Researcher: The target is the energy transducer TonB from Gracilimonas sp., with this sequence: MNKSVLLIFLLTFIISCTNGNDNQVFEFIACTEQGAPIEFLKVTEKPTFANGEVIKENAAQYPEMARRNDIEGVVEVSFEITSNGEAHDVYISNGIGGGADETSLSVVQNSQFVPAKFKNNPQCVRTKASVLFELDNPDNVILSLEFND

The starting nanobody is: QVQLQESGGGLVQAGGSLRLSCAASGRTFRFYPVGWFRQAPGKEREFVATVSRSDGSTVYADFVKGRFTLSRDNAKNMVYLQMNSLKPEDTAVYYCGAQLTLGRRGEAATIQYWGQGTQVTVSS

Modeller: Every structure and binding outcome here is predicted by computer, and none is measured.

Researcher: Numbering sequentially along each chain, what do Q99I, L100D and R104K in the binder's CDR3 loop do?

Modeller: They make predicted binding weaker. Neither the start nor this candidate has a reliable position on the target, so contacts cannot explain the difference. The start remains the incumbent, the design to beat.

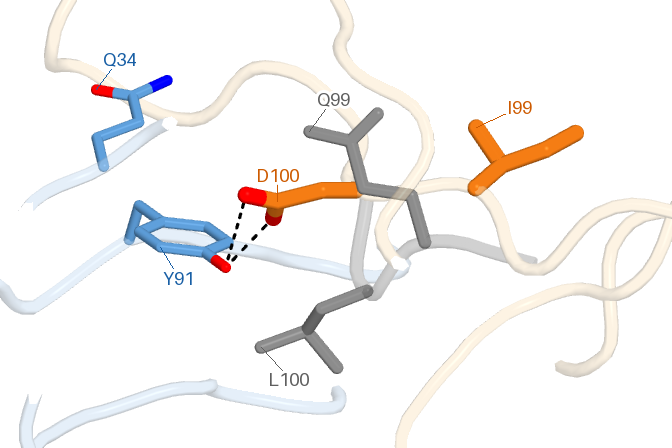
L100D and Q99I near target Gln34 and Tyr91, with the old binder overlaid on the new pose, old side chains gray, new ones orange and target residues blue. Here and below, any dashes link polar atoms that lie close in one sampled model; the discussion ignores those that don't recur across predictions.

Researcher: What about L102S, G103R and A109E in the same loop?

Modeller: Predicted binding is again weaker. All three add polarity or charge, but the binder's placement stays uncertain, leaving no contacts to interpret.

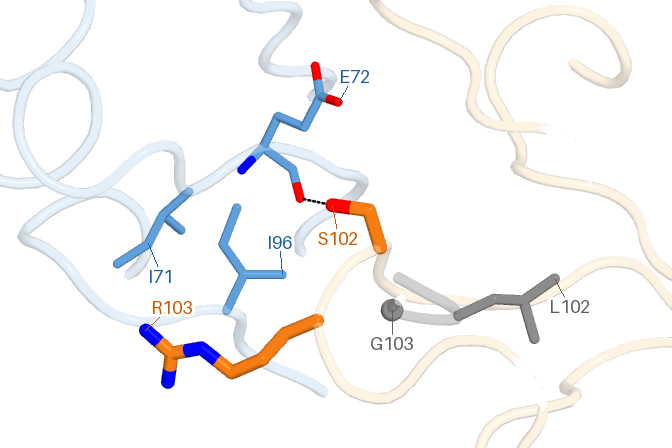
G103R and L102S near target Ile71, Glu72 and Ile96, with the old binder overlaid on the new pose.

Researcher: And T101P, G103R and R104G, also in CDR3?

Modeller: Predicted binding is stronger, and this candidate becomes the incumbent. It has a credible pose, in which binder Pro101 grazes target Glu146 and Gly104 makes no lasting contact. Binder Arg103 rests against Glu146 too, though near the like charge of target Lys128. Proline restricts a backbone and glycine frees it, so the loop may take a more suitable shape, but no single mutation can be credited.

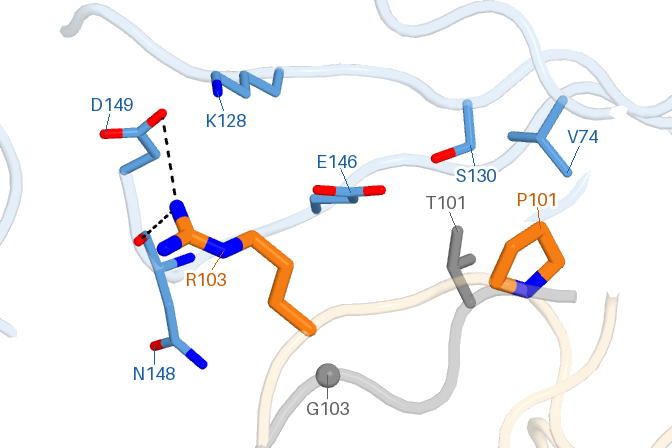
T101P and G103R near target Lys128 and Glu146, with the old binder overlaid on the new pose.

Researcher: How does F31P in CDR1 fare with R103L and G104A in CDR3?

Modeller: This candidate has much weaker predicted binding and no dependable pose. In the incumbent, binder Phe31 lies against target Glu72, Gly73 and Leu132. Proline probably cannot cover that patch as an aromatic ring does, though replacing the arginine beside target Glu146, or the flexible glycine, may also matter.

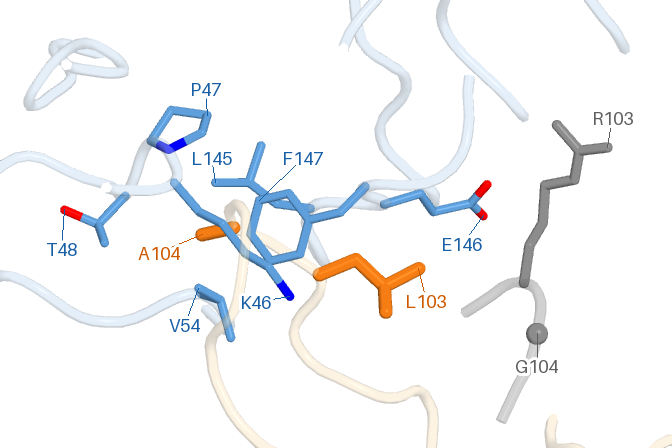
R103L and G104A overlaid on the earlier pose, near target Val54, Glu146 and Phe147.

Researcher: What comes of R27D in CDR1 with L102Q and T110S in CDR3?

Modeller: Predicted binding is far weaker, and the placement becomes uncertain. Binder Arg27 forms a salt bridge with target Glu72, which aspartate would probably repel. The other mutations trim binder Thr110, which sits against target Ile55, and replace binder Leu102, which brushes target Ser144 and Glu146. Their effects cannot be separated.

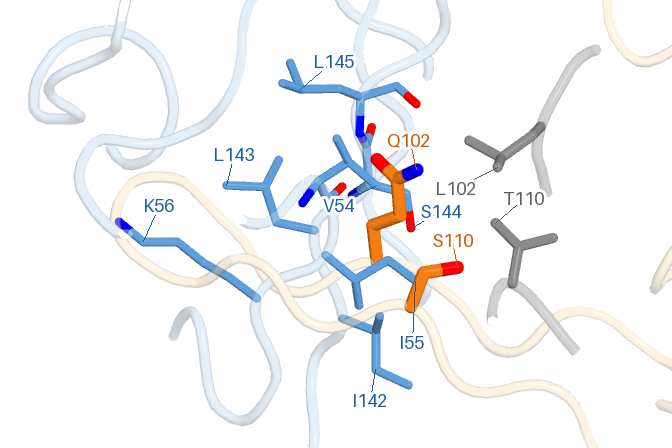
L102Q and T110S overlaid on the earlier pose, near target Ile55, Ile142 and Ser144.

Researcher: What about T28L and Y32V in CDR1, plus P101G in CDR3?

Modeller: They give much weaker predicted binding, with no reliable pose. Binder Thr28 and Tyr32 both hydrogen-bond to target Glu134, and Tyr32 also meets target Leu132. Leucine and valine have no hydroxyl to offer that carboxylate, a plausible cost, while glycine may loosen CDR3.

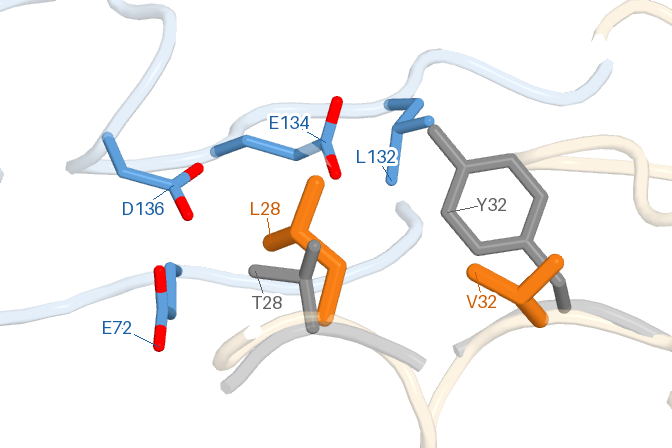
T28L and Y32V overlaid on the earlier pose, near target Leu132, Glu134 and Asp136.

Researcher: Suppose CDR3 takes P101T, L102S, G104R and R105P.

Modeller: Then predicted binding is weaker and the pose is in doubt. Binder Pro101 and Leu102 touch the target only lightly, and Gly104 and Arg105 have no consistent partner. With so little direct contact at stake, altered loop shape is a possible cause.

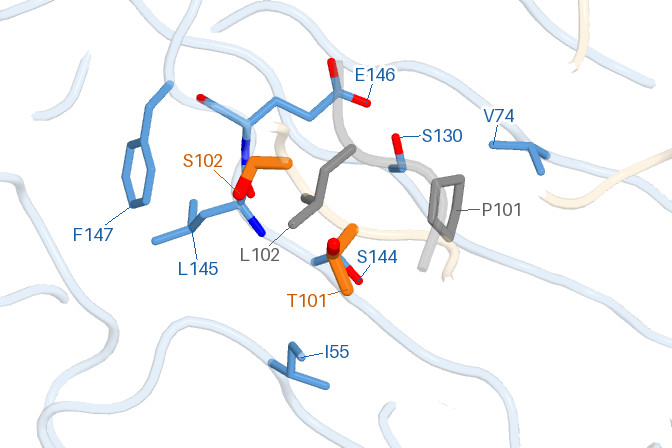
L102S and P101T overlaid on the earlier pose, near target Val74, Ser144 and Glu146.

Researcher: How do R27Q and F31I in CDR1 do alongside P101S in CDR3?

Modeller: Predicted binding comes out far weaker, without a trustworthy placement. Glutamine lacks the charge that pairs binder Arg27 with target Glu72, and isoleucine lacks the flat ring that binder Phe31 lays over target Gly73 and Leu132. Either loss could matter, as could removing the proline.

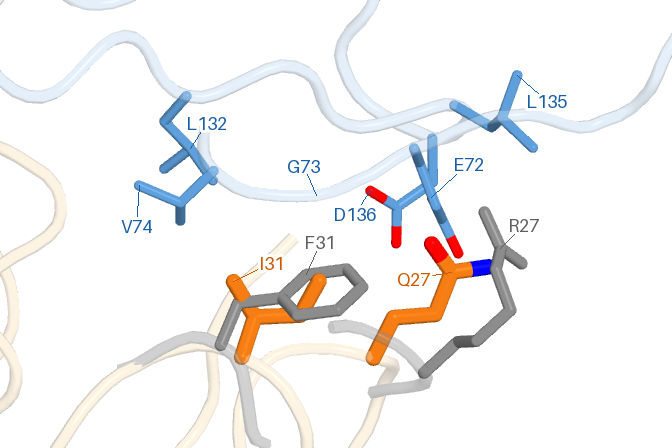
F31I and R27Q overlaid on the earlier pose, near target Glu72, Gly73 and Leu132.

Researcher: What does R53W in CDR2 do alone?

Modeller: It makes predicted binding weaker. Tryptophan keeps the contact that binder Arg53 has with target Val74 but loses the salt bridge to target Glu76. Binder Thr110 also parts from target Ile55, suggesting that the bulky ring disturbs the fit beyond its own site.

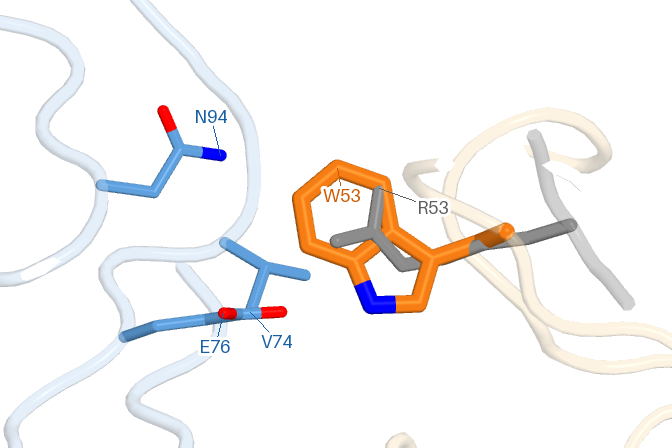
R53W beside target Val74, Glu76 and Asn94.

Researcher: And F31Y, R53L and L102F, one in each CDR?

Modeller: Weaker predicted binding follows, with no clear pose. The binder gains a hydroxyl on the ring facing target Gly73, loses the charge paired with target Glu76, and puts a larger group by target Ser144. Crowding is possible, but the contacts do not identify a cause.

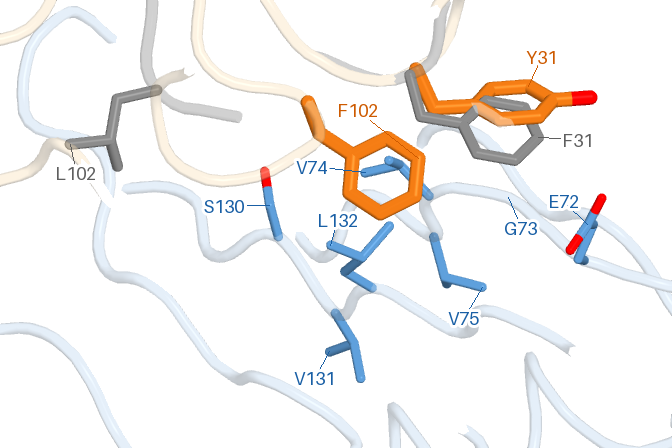
L102F and F31Y overlaid on the earlier pose, near target Gly73, Ser130 and Leu132.

Researcher: What happens with Y32R in CDR1 and L102P and R103I in CDR3?

Modeller: Predicted binding is much weaker, and the binder cannot be placed reliably. Arginine could in principle pair with target Glu134, but it removes the binder's aromatic ring from target Leu132. The two mutations near target Glu146 may contribute as well.

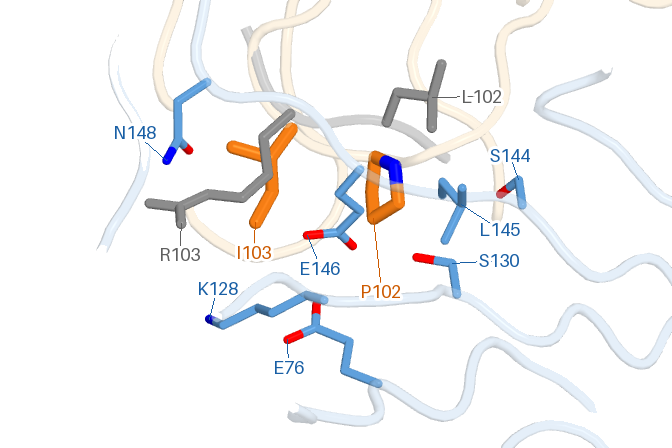
R103I and L102P near target Lys128, Ser144 and Glu146.

Researcher: What about Y32L by itself?

Modeller: That one mutation leaves predicted binding far weaker and the pose unresolved. Leucine is hydrophobic, but cannot reproduce binder Tyr32's combination of a ring against target Leu132 and a hydrogen bond to target Glu134. A nonpolar side chain alone seems insufficient here.

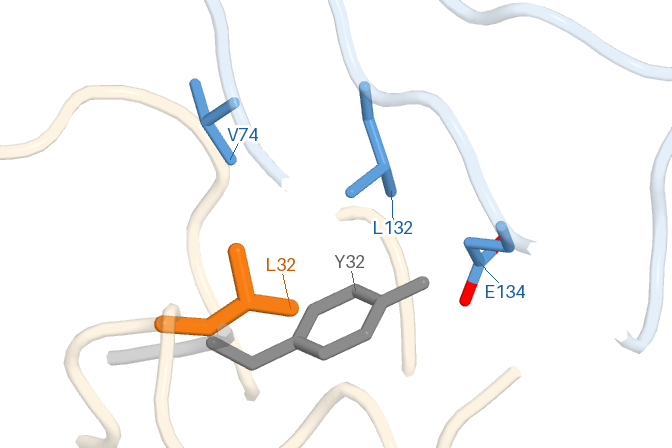
Y32L near target Val74, Leu132 and Glu134.

Researcher: How does R53K in CDR2 fare with L100I and L102Y in CDR3?

Modeller: The candidate shows weaker predicted binding and no dependable pose. Binder Leu100 nestles against target Ile55 and Ile142, where isoleucine's different branching might fit less well. Lysine keeps the charge near target Glu76 with a different reach, and tyrosine adds bulk at a marginal contact, so the cause stays open.

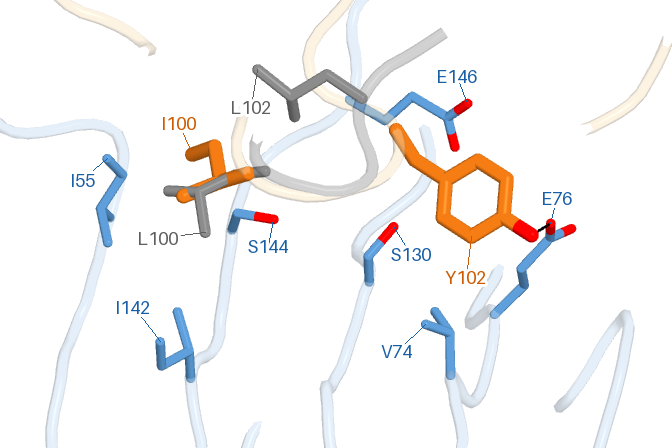
L102Y and L100I near target Ile55, Ile142 and Ser144.

Researcher: And V34I in CDR1?

Modeller: Predicted binding is essentially unchanged. Neither valine nor isoleucine makes steady contact with the target, so the extra carbon appears to matter little. The incumbent stays, keeping its Val34.

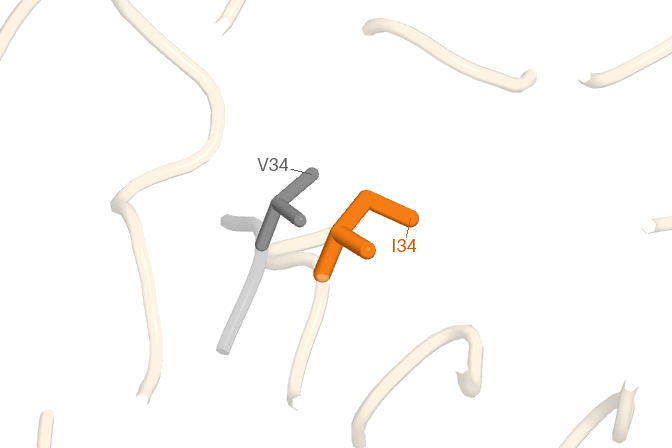
V34I, with no target residue close enough to draw.

Researcher: What do S54N in CDR2 and L102G, T110E and Q112K in CDR3 do?

Modeller: Together they make predicted binding stronger, and all four enter the incumbent. Binder Asn54 hydrogen-bonds to target Glu76, where serine had no partner. Binder Gly102 skims target Ser130 and Ser144 through Phe147, a wider stretch than leucine touched. Binder Glu110 gives up threonine's contact with target Ile55, and position 112 trades a light touch on target Ile142 for one on Asn140.

Nearby, binder Pro101 gains packing against target Leu132 and a backbone hydrogen bond to target Ser144. Binder Arg103 leaves target Glu146 and the like-charged Lys128 for Val54. Removing leucine's bulk may let the loop settle closer, though no candidate isolates that effect.

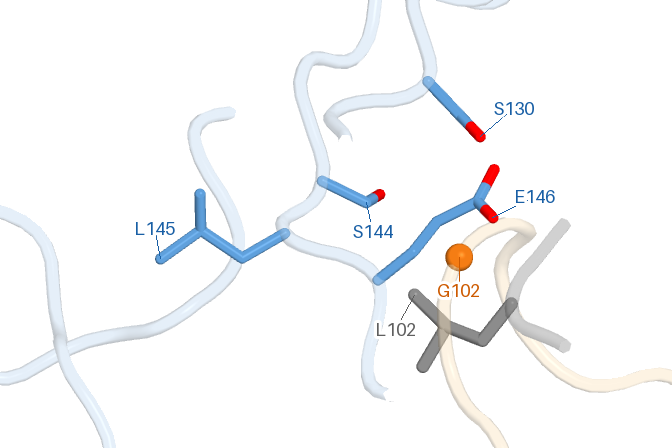
L102G beside target Ser130, Ser144, Leu145 and Glu146.

Researcher: What does Y32I in CDR1 do in this background?

Modeller: Predicted binding becomes much weaker, with no credible pose. Like leucine, isoleucine has neither the ring nor the hydroxyl that binder Tyr32 presents to target Leu132 and Glu134. Both replacements remove the two features together, so which matters more is unknown.

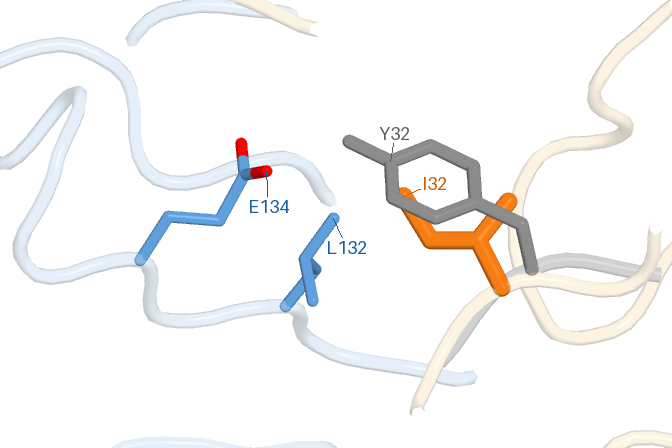
Y32I near target Leu132 and Glu134.

Researcher: How about T28S in CDR1 with N54D and V59I in CDR2?

Modeller: Predicted binding is stronger, making this the incumbent. Binder Ser28 keeps threonine's contacts with target Glu134 and adds a hydrogen bond to target Asp136, while binder Arg30 gains a salt bridge to target Glu72.

There are apparent costs. Binder Asp54 swaps the hydrogen bond to target Glu76 for a like-charge encounter, and Ile59 loses valine's faint touch on target Asp149. Binder Arg27 loses packing on target Glu72 and a salt bridge to Asp136, and binder Phe31 leaves target Val74. The CDR1 gains may outweigh these losses, but the three mutations are only seen together.

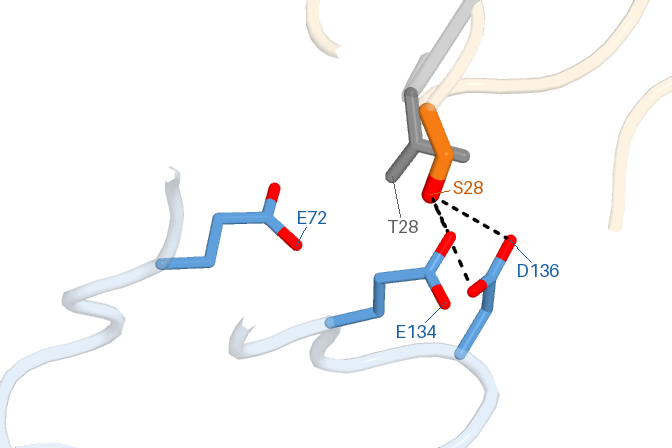
T28S beside target Glu72, Glu134 and Asp136.

Researcher: What does R53S in CDR2 do alone?

Modeller: It gives far stronger predicted binding and joins the incumbent. Serine makes no steady contact, surrendering arginine's packing on target Val74 and salt bridge to Glu76. The gains lie elsewhere: binder Gln1 forms a backbone hydrogen bond to target Glu134, and binder Arg27 adds packing on target Leu135 and a backbone hydrogen bond to Asp136. Tryptophan loses the same salt bridge with the opposite outcome, so a small side chain may be what lets the binder seat better.

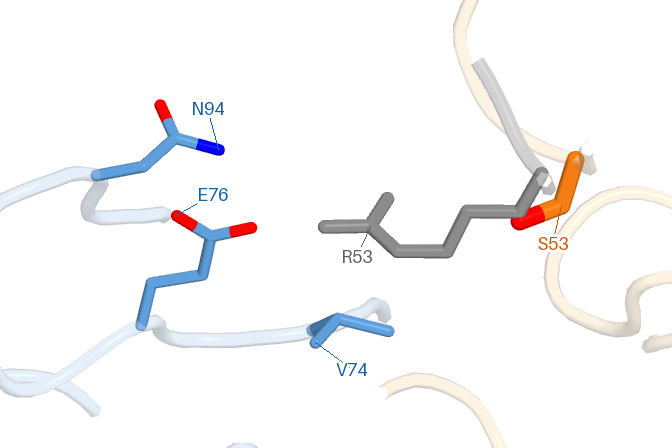
R53S beside target Val74, Glu76 and Asn94.

Researcher: Which design is best overall?

Modeller: This incumbent, with a confidently modelled interface and far stronger predicted binding than the start. It carries T28S, R53S, S54D, V59I, T101P, L102G, G103R, R104G, T110E and Q112K.

Its sequence is: QVQLQESGGGLVQAGGSLRLSCAASGRSFRFYPVGWFRQAPGKEREFVATVSSDDGSTIYADFVKGRFTLSRDNAKNMVYLQMNSLKPEDTAVYYCGAQLPGRGRGEAAEIKYWGQGTQVTVSS

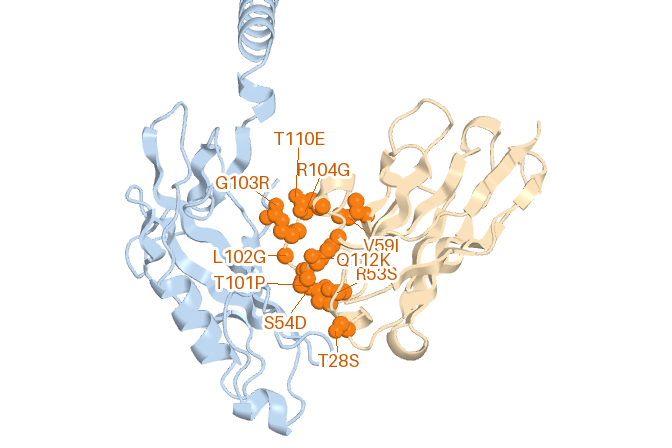
The whole final complex, with the target pale blue, the binder pale orange and side chains that differ from the start as orange spheres.

Researcher: What does this target want from a binder?

Modeller: The predictions favor a CDR1 that matches the target's acidic loops. Binder Arg27 and Arg30 supply positive charge for target Glu72. Binder Ser28 and Tyr32 hydrogen-bond to target Glu134, with Ser28 also reaching Asp136 and the binder's framework Gln1 bonding to both. The rings of binder Phe31 and Tyr32 cover target Leu132.

In CDR3, they favor nonpolar packing, with binder Leu100 on target Ile55 and Ile142, and binder Pro101 on target Val74 and Leu132. Binder Gly102 bonds backbone to backbone with target Phe147, the long binder Arg103 lies along target Val54, Ser144 and Phe147, and binder Lys112 pairs with target Glu57. Most of these preferences rest on modelled contacts and grouped mutations.

Single mutations give the clearest advice: the predictions favor tyrosine over leucine or isoleucine at binder position 32, and small serine over arginine or tryptophan at 53, even at the cost of a salt bridge. More tentatively, they disfavor removing the binder's positive charge at 27, its ring at 31 or its proline at 101.